# Fitting a minibinder to a response regulator

How does a small protein hold a surface that mixes oily side chains, charges and the exposed edge of a β-strand? It has to cover the nonpolar groups without leaving polar ones buried and unpaired. That is the problem posed by our target, a response regulator receiver protein from Alphaproteobacteria.

The target sequence: MPKQIGILIVEDDLKDQKFILRALNKADENLQIEIAKDAECALEVLKNGSNPRIIVTDLNMPGMGGRGLLDVLKSDDRFKNIPTIVLSTSENETDVDDSYSRKANAYMVKPDSVAGYQKVASLLNEFWLKEVKLPRASTN

Our starting binder, 75 residues long: QEVSAEEFRMIFRVAAVARAGAPRKDAIKLLGLSPEEREKVKRLFREYPNKPVRNDGVTLFVPSSLVELVEELFN

Co-folded model of the target and the binder:
């Protein structure tokens, strides 16, 4: 049976993992969060039955990276309808355009403060995690 | 472009839902926007394509490719 989780975080930097985790736990202490250190691990988690409501991914990771992850997720009927949000340090127009051409649902810049991460977590929790409780993508 | 906290939240929610693949009726119900809010969001997406939208230290980018999807969502 698929594991129901709220959010899958794909991030290789331990400090960045800690910032988003603390902010999400503050927003909802019962939130089920899973972390994958890179895109390959994220795909393995999903293929092994994890069923996140939202995926948040960095772009610049070793291996296939966030761009490769987007390509794989959005070409797969099992995963393409899971909202996938890029959270990256890059404000480069090319990175933004590329992410959206690969069907990212939103592109956000990593904040420089705890308060900024709390706002990102609040946005994710208020809408994606509380209000969007739909089944995963259609099997037909 | 600095926008209000409410505008920022609306833009984020609409952007996220426009590609979520849910049926249009379910997406509209989920967003819960009044007819006035729907027109405001359409206007915001048309005015600021491919530009950073900011509120209180958080930055979101909205691509022009979503403008047409947002128009279709609310027609």
């Amino acid at each position: 049976m698929p594991k129901q989780i709220g959010i899958l975080i794909v991030e290789d930097d331990l400090k960045d993992q800690k910032f988003i985790l603390r902010a999400l736990n503050k927003a909802d202490e019962n939130l089920q969060i899973e972390i994958a250190k890179d895109a390959e691990c994220a795909l393995e988690v999903l293929k092994n039955g994890s069923n996140p409501r939202i995926i948040v991914t960095d772009l610049n990771m070793p291996g296939m990276g966030g761009r490769g992850l987007l390509d794989v997720l959005k070409s797969d009927d099992r995963f393409k309808n899971i909202p996938t949000i890029v959270l990256s340090t890059s404000e480069n127009e090319t990175d933004v355009d590329d992410s959206y051409s690969r069907k990212a649902n939103a592109y956000m810049v990593k904040p420089d403060s705890v308060a900024g991460y709390q706002k990102v977590a609040s946005l994710l929790n208020e809408f994606w995690l509380k209000e969007v409780k739909l089944p995963r993508a259609s099997t037909n | 472009q600095e926008v209000s906290a409410e505008e920022f939240r609306m833009i984020f929610r609409v952007a996220a839902v426009a590609r979520a693949g849910a049926p249009r009726k379910d997406a509209i119900k989920l967003l819960g926007l009044s007819p006035e809010e729907r027109e405001k969001v359409k206007r915001l997406f048309r005015e600021y394509p491919n530009k950073p939208v900011r509120n209180d230290g958080v930055t979101l980018f909205v691509p022009s490719s979503l403008v047409e999807l947002v128009e279709e969502l609310f027609n």

Nothing here has been tested at the bench; every structure and every effect on binding is a model's prediction.

At the start, the binder's helix 1 lies against target Met108, Leu123 and Phe127, while its strand 2 pairs with target Tyr107 and Val109. We compare each candidate with the parent, meaning the best design so far.

## Strand 2 and the loop beyond it

We begin with Leu31→Glu + Pro63→Leu, and the predicted verdict is a loss. Binder position 31, in helix 2, has no stable partner on the target either way. In the loop after strand 2, leucine rests on target Tyr100 as proline did. The binder shifts, but we cannot say which change moves it.

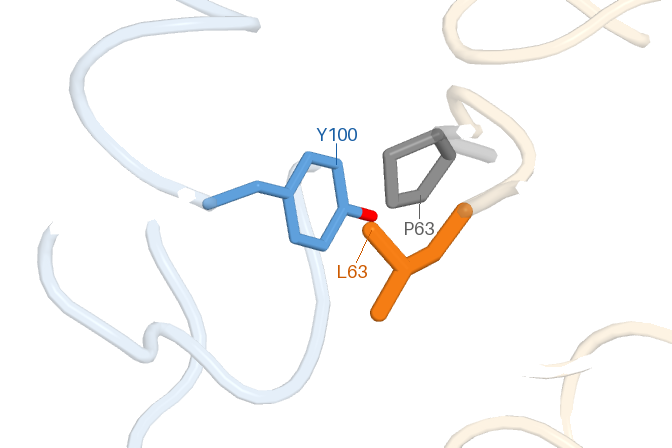
Pro63→Leu beside target Tyr100, with the old side chain gray, the new one orange and target residues blue. These views use one predicted model apiece and draw its polar contacts as dashes; the text follows the consensus of the predictions, so the two can differ.

Leu60→Val is expected to weaken the complex. On strand 2, leucine only grazes target Ala106, Tyr107 and Met108, whereas valine settles against Met108. Valine generally suits strands, but binder Phe12 loses target Ile85, so the shorter side chain may disturb the packing nearby.

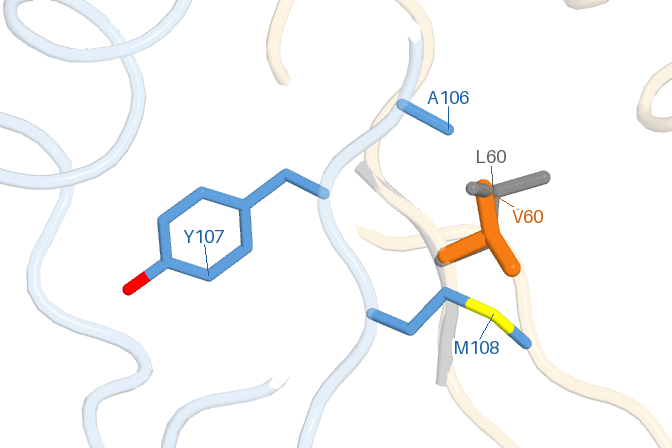
Leu60→Val with target Ala106, Tyr107 and Met108.

## Helix 1 and the strand side together

With Arg19→Phe + Leu31→Phe, predicted affinity is compromised. At the end of helix 1, arginine lies against target Lys103 and hydrogen-bonds to the backbone of Ala104. The phenylalanine side chain cannot make that bond, and the residue moves to target Asn105. Position 31 still finds no steady partner. The binder slides, its Arg9 trading target Leu123 for Phe127.

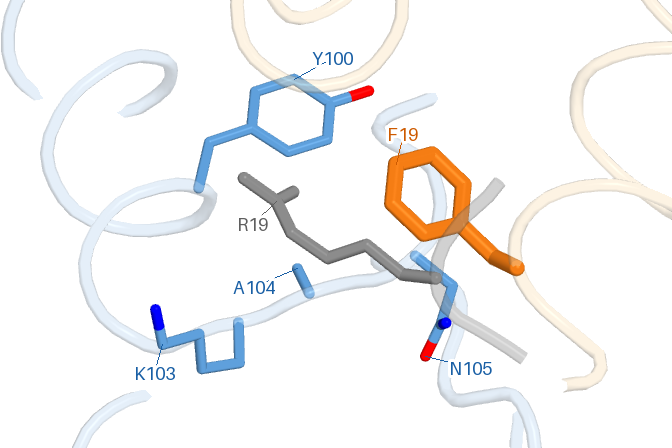
Arg19→Phe with target Tyr100, Lys103, Ala104 and Asn105.

For this binder, Phe12→Lys + Asn55→Leu + Phe61→Leu is predicted to hinder binding. No reliable placement emerges, so we know only what is given up. Binder Phe12 covers target Ile85, Met108 and Leu123; Asn55, on strand 1, hydrogen-bonds to target Lys119; and Phe61, on strand 2, packs against target Glu91, Val96, Tyr107 and Val109. A charge in that first, oily patch could be costly, but any of these changes might be responsible.

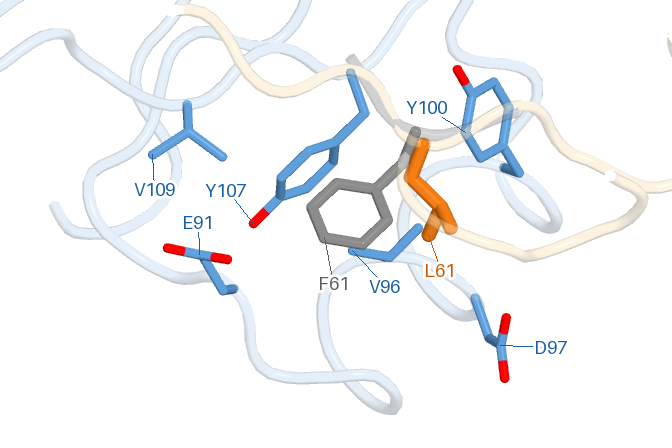
Phe61→Leu, laid onto the parent's pose, with target Glu91, Val96, Tyr100, Tyr107 and Val109.

The Arg19→Asn + Pro63→Ala candidate is modelled to bind more tightly than the parent, and takes its place. Asparagine keeps arginine's contacts with target Lys103 and the Ala104 backbone, without setting a positive charge beside a lysine. Alanine stays on target Tyr100. Binder Leu66 joins it there and Asn50 reaches target Glu93, although Phe12 leaves target Ile85. Either change could supply the gain.

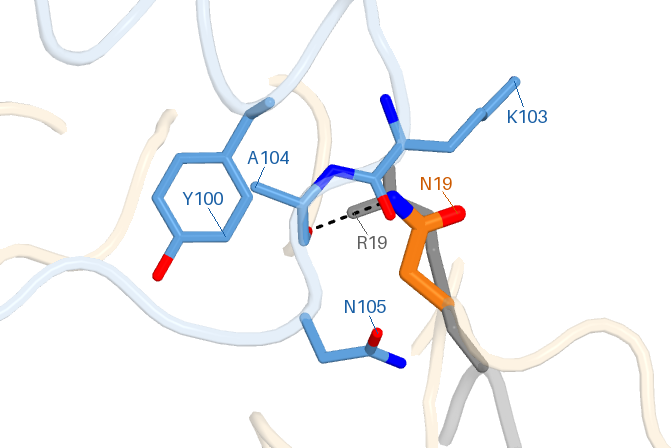
Arg19→Asn with target Tyr100, Lys103, Ala104 and Asn105.

Introduced into this new parent, Phe8→Gln + Ala63→Met produces a computed loss in binding. In helix 1, the ring lies on target Leu123, which the polar glutamine hardly reaches. Methionine, though longer, finds only the same target Tyr100 as alanine. Binder Val17 and Asn50 also let go of target Phe127 and Glu93, respectively. Poorer nonpolar cover is one plausible cause.

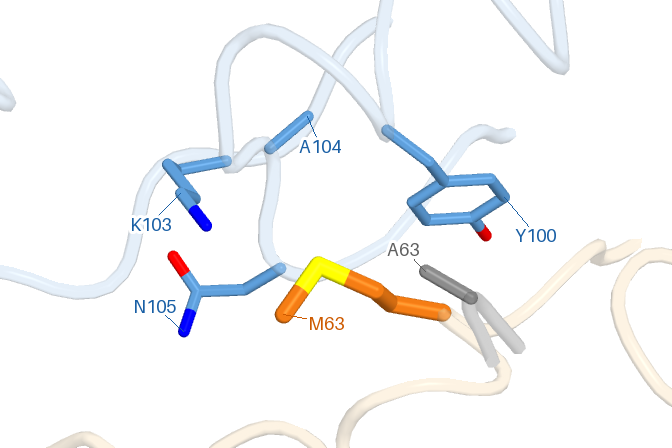
Ala63→Met near target Tyr100, Lys103, Ala104 and Asn105, with the old binder laid onto the new pose.

For Arg9→Lys + Gly57→Ala, the prediction is a loss. Lysine preserves the salt bridge from helix 1 to target Glu126, but not arginine's packing on Leu123, so matching the charge replaces only part of what arginine does. In the turn between the strands, alanine drops glycine's faint contact with target Pro111. It may also strain the turn, since neighbouring binder Val58 loses target Gly116.

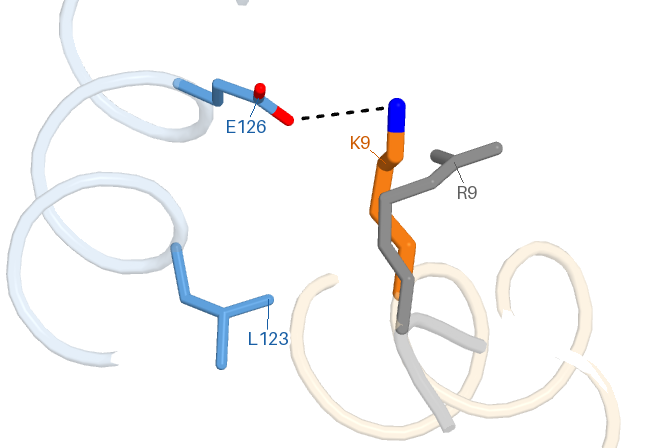
Arg9→Lys with target Leu123 and Glu126.

We expect Phe12→Ile + Ala15→Tyr, both in helix 1, to weaken the complex. Position 12 leaves target Ala106, Met108 and Leu123 for Phe127 and Trp128. Alanine only brushes target Asn105, while tyrosine packs on Asn105 and Ala106 and hydrogen-bonds to Tyr100 and the Asn105 backbone. These additions apparently fail to repay the disruption, which also pulls binder Val17 off target Phe127 and Leu30 off target Val132.

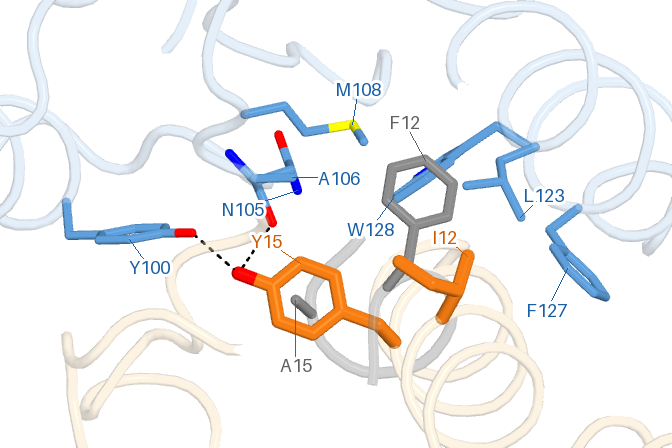
Phe12→Ile + Ala15→Tyr with target Tyr100, Asn105, Ala106, Met108, Leu123, Phe127 and Trp128.

Under Phe8→Leu + Phe12→Tyr, modelled affinity falls. Leucine, like glutamine earlier, scarcely reaches target Leu123. Tyrosine keeps phenylalanine's partners and adds target Phe127 and Trp128, but brings a hydroxyl into largely nonpolar surroundings. The cost could come from that hydroxyl, the missing ring at position 8, or both.

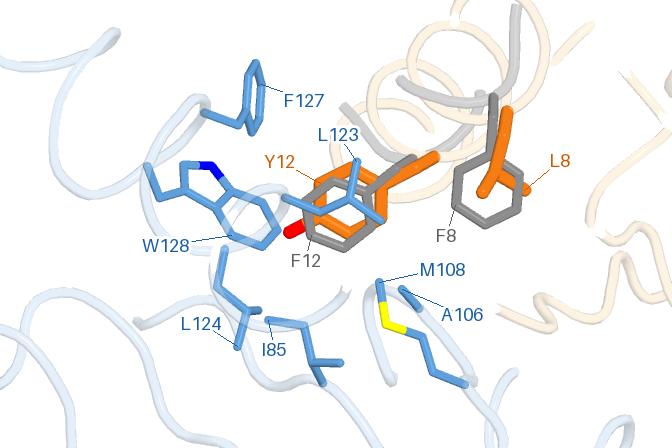
Phe8→Leu + Phe12→Tyr with target Ile85, Ala106, Met108, Leu123, Leu124, Phe127 and Trp128.

## The ring on strand 2 and the far end of helix 1

On its own, Phe61→His is predicted to hinder binding. Histidine preserves the backbone bonds to target Tyr100 and Tyr107, and adds a hydrogen bond to Glu91, but it loses the packing on Val109. This suggests that a larger, nonpolar ring is worth more here than an exposed polar bond.

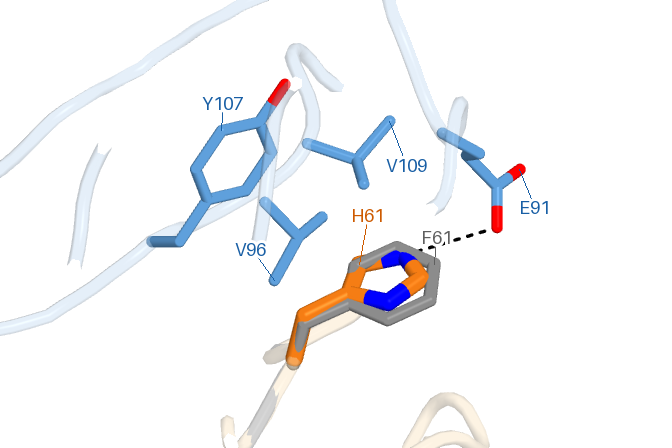
Phe61→His with target Glu91, Val96, Tyr107 and Val109.

The Val17→Trp candidate is computed to bind less tightly than the parent. Valine, in helix 1, fits against target Phe127 and Leu134, whereas tryptophan finds no lasting contact. Binder Asp26 and Leu30 also come away from target Pro135 and Val132, respectively. The indole is probably too bulky for this space.

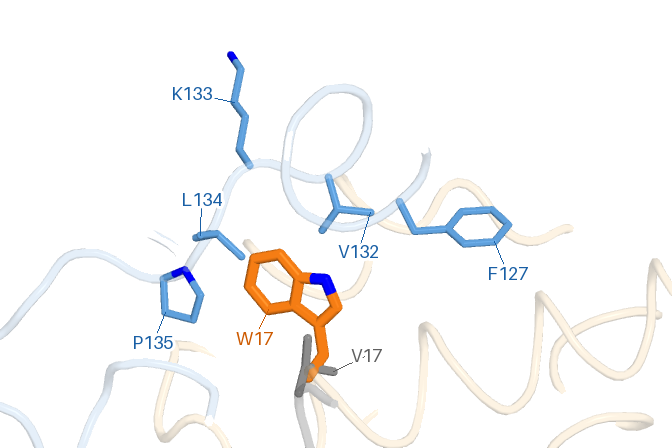
Val17→Trp with target Phe127, Val132, Lys133, Leu134 and Pro135.

Introducing Ala16→Ser + Val62→Ile yields a predicted gain, and this becomes the parent. In helix 1, serine keeps alanine's backbone hydrogen bond to target Asn105, adds backbone pairing with it, and packs against Trp128. Binder Val17 now reaches that tryptophan too. Just past strand 2, isoleucine lightly touches target Val96 and Tyr100, where valine had no steady contact. The helix seems better seated, though we cannot divide the credit.

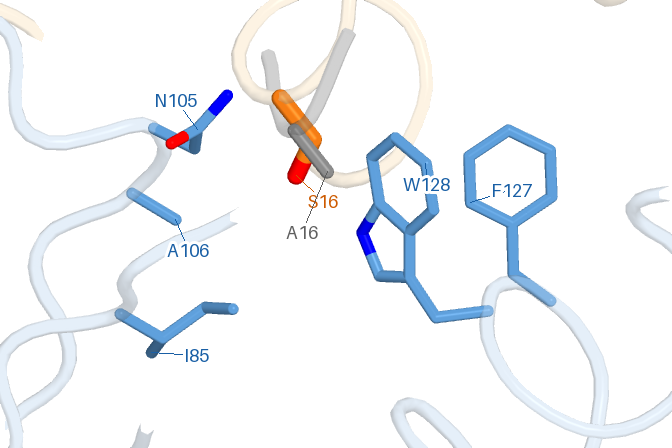
Ala16→Ser with target Ile85, Asn105, Ala106, Phe127 and Trp128.

We meet Phe61→His in this new background, and the computed verdict is again a loss. Histidine makes the same exchange, gaining the bond to target Glu91 and giving up Val109. The repetition supports a real preference in the model for phenylalanine.

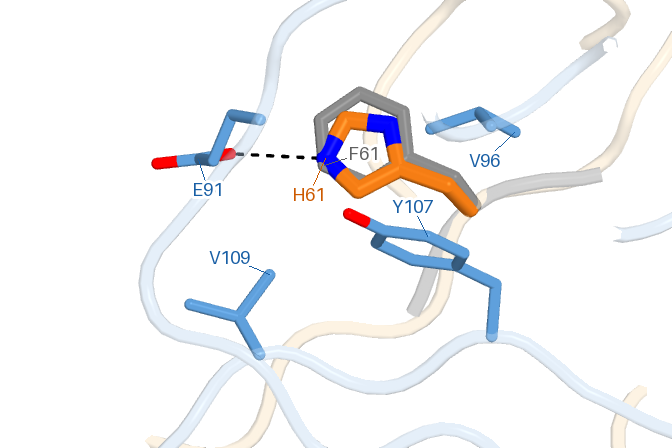
Phe61→His in the updated parent, with target Glu91, Val96, Tyr107 and Val109.

Ala22→Leu is expected to strengthen the complex, and we carry it forward. In the loop after helix 1, alanine has no steady contact in this parent. Leucine extends to target Pro135, with no other contact changing, so the likely benefit is extra nonpolar burial at the rim.

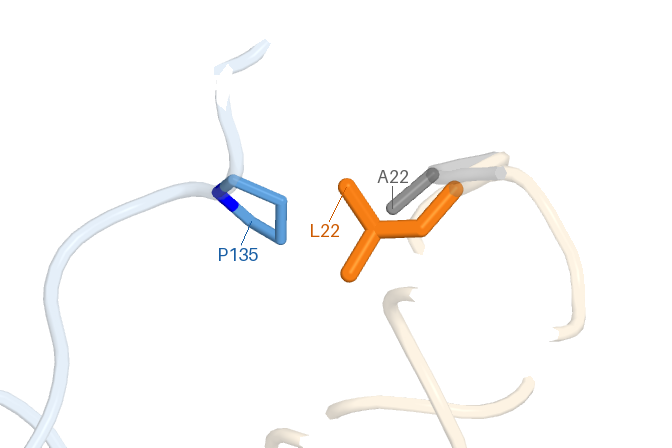
Ala22→Leu beside target Pro135.

With Val17→Ala, predicted affinity drops sharply. Valine packs against target Phe127 and Trp128, while alanine only skims Trp128. Binder Phe12 picks up Phe127, evidently without compensating. Taken with the tryptophan result, this suggests a close fit: a methyl group leaves a gap, and an indole finds no room.

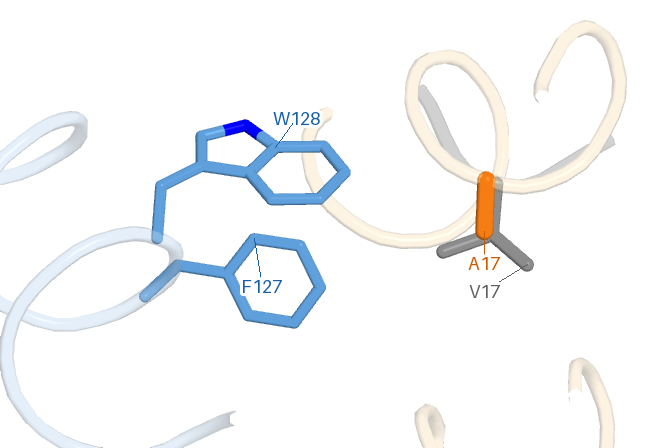
Val17→Ala with target Phe127 and Trp128.

## The loops and helix 2

For this binder, Ala20→Leu + Gly21→Pro + Asp56→Gly is predicted to help binding, and the candidate becomes the parent. After helix 1, Ala20 only grazes target Asn105 and Gly21 has no stable partner. Leucine now lies against target Asn81, Pro83, Asn105 and Trp128, while proline meets Lys80 and Asn81 and may stiffen the loop. Between the strands, Gly56 comes close to target Gly116 and Lys119, where aspartate made no steady contact. The broader loop contact is an attractive explanation, but no change is tested alone.

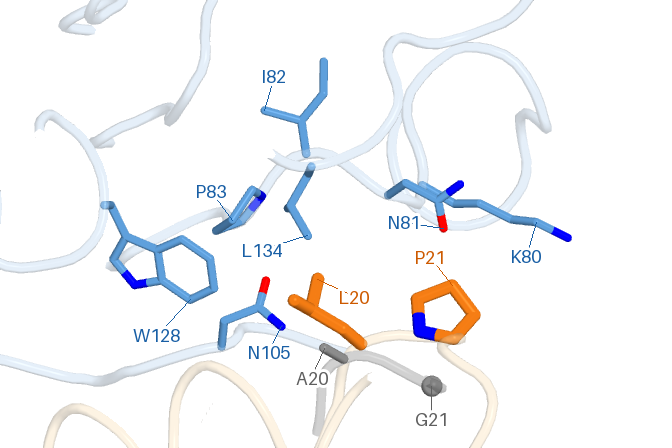
Ala20→Leu + Gly21→Pro with target Lys80, Asn81, Ile82, Pro83, Asn105, Trp128 and Leu134.

The Leu30→Ile candidate is modelled to bind about as tightly as the parent, so leucine stays. From helix 2, both side chains reach target Val132, and isoleucine exchanges Trp128 for Phe127. Trading one aromatic neighbour for another appears to be an even swap.

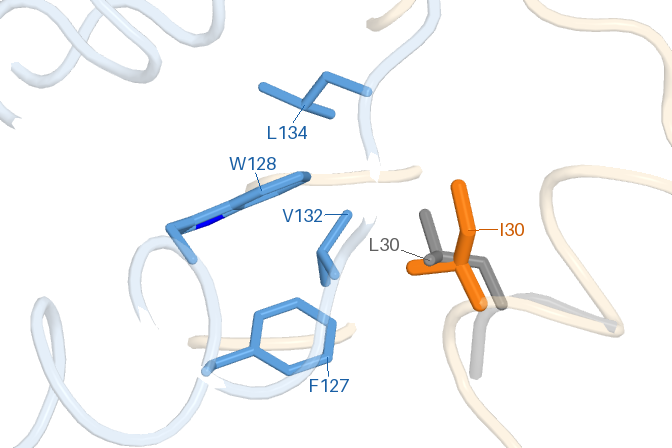
Leu30→Ile with target Phe127, Trp128, Val132 and Leu134.

## What this surface asks of a binder

The best design carries Ala16→Ser + Arg19→Asn + Ala20→Leu + Gly21→Pro + Ala22→Leu + Asp56→Gly + Val62→Ile + Pro63→Ala. It is predicted to bind far better than the start, and its interface is modelled with confidence.

Its sequence: QEVSAEEFRMIFRVASVANLPLPRKDAIKLLGLSPEEREKVKRLFREYPNKPVRNGGVTLFIASSLVELVEELFN

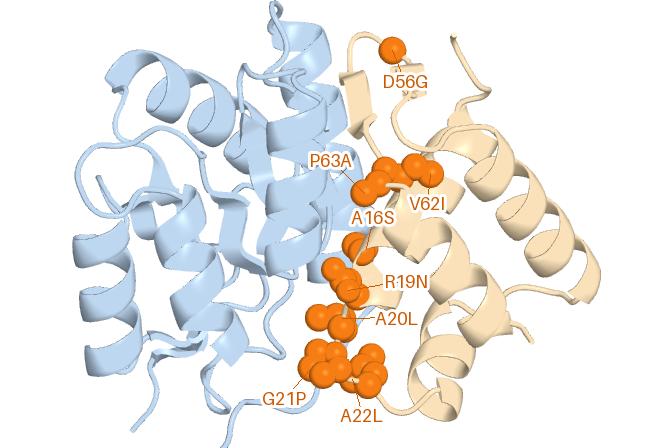
The whole final complex, with the target pale blue, the binder pale orange and side chains that differ from the start as orange spheres.

The predictions favor a binder that pairs its backbone with target Tyr107 and Val109, keeping leucine at position 60 and a nonpolar ring at 61. Along helix 1, they favor a compact, branched side chain at 17 against target Phe127 and Trp128. Position 30 accepts either leucine or isoleucine. At the rim, leucine at 22 helps, resting on target Leu134 in the final model.

Other preferences come from combined changes and are less certain. These are phenylalanines at binder positions 8 and 12 over target Leu123, arginine at 9, small polar residues at 16 and 19 near target Ala104 and Asn105, leucine and proline at 20 and 21, and alanine at 63 against target Tyr100.

The predictions argue against shrinking or greatly enlarging binder Val17, shortening Leu60, or trading the nonpolar packing of Phe61 for a hydrogen bond. They favor keeping that central fit intact while extending contact from the loop after helix 1.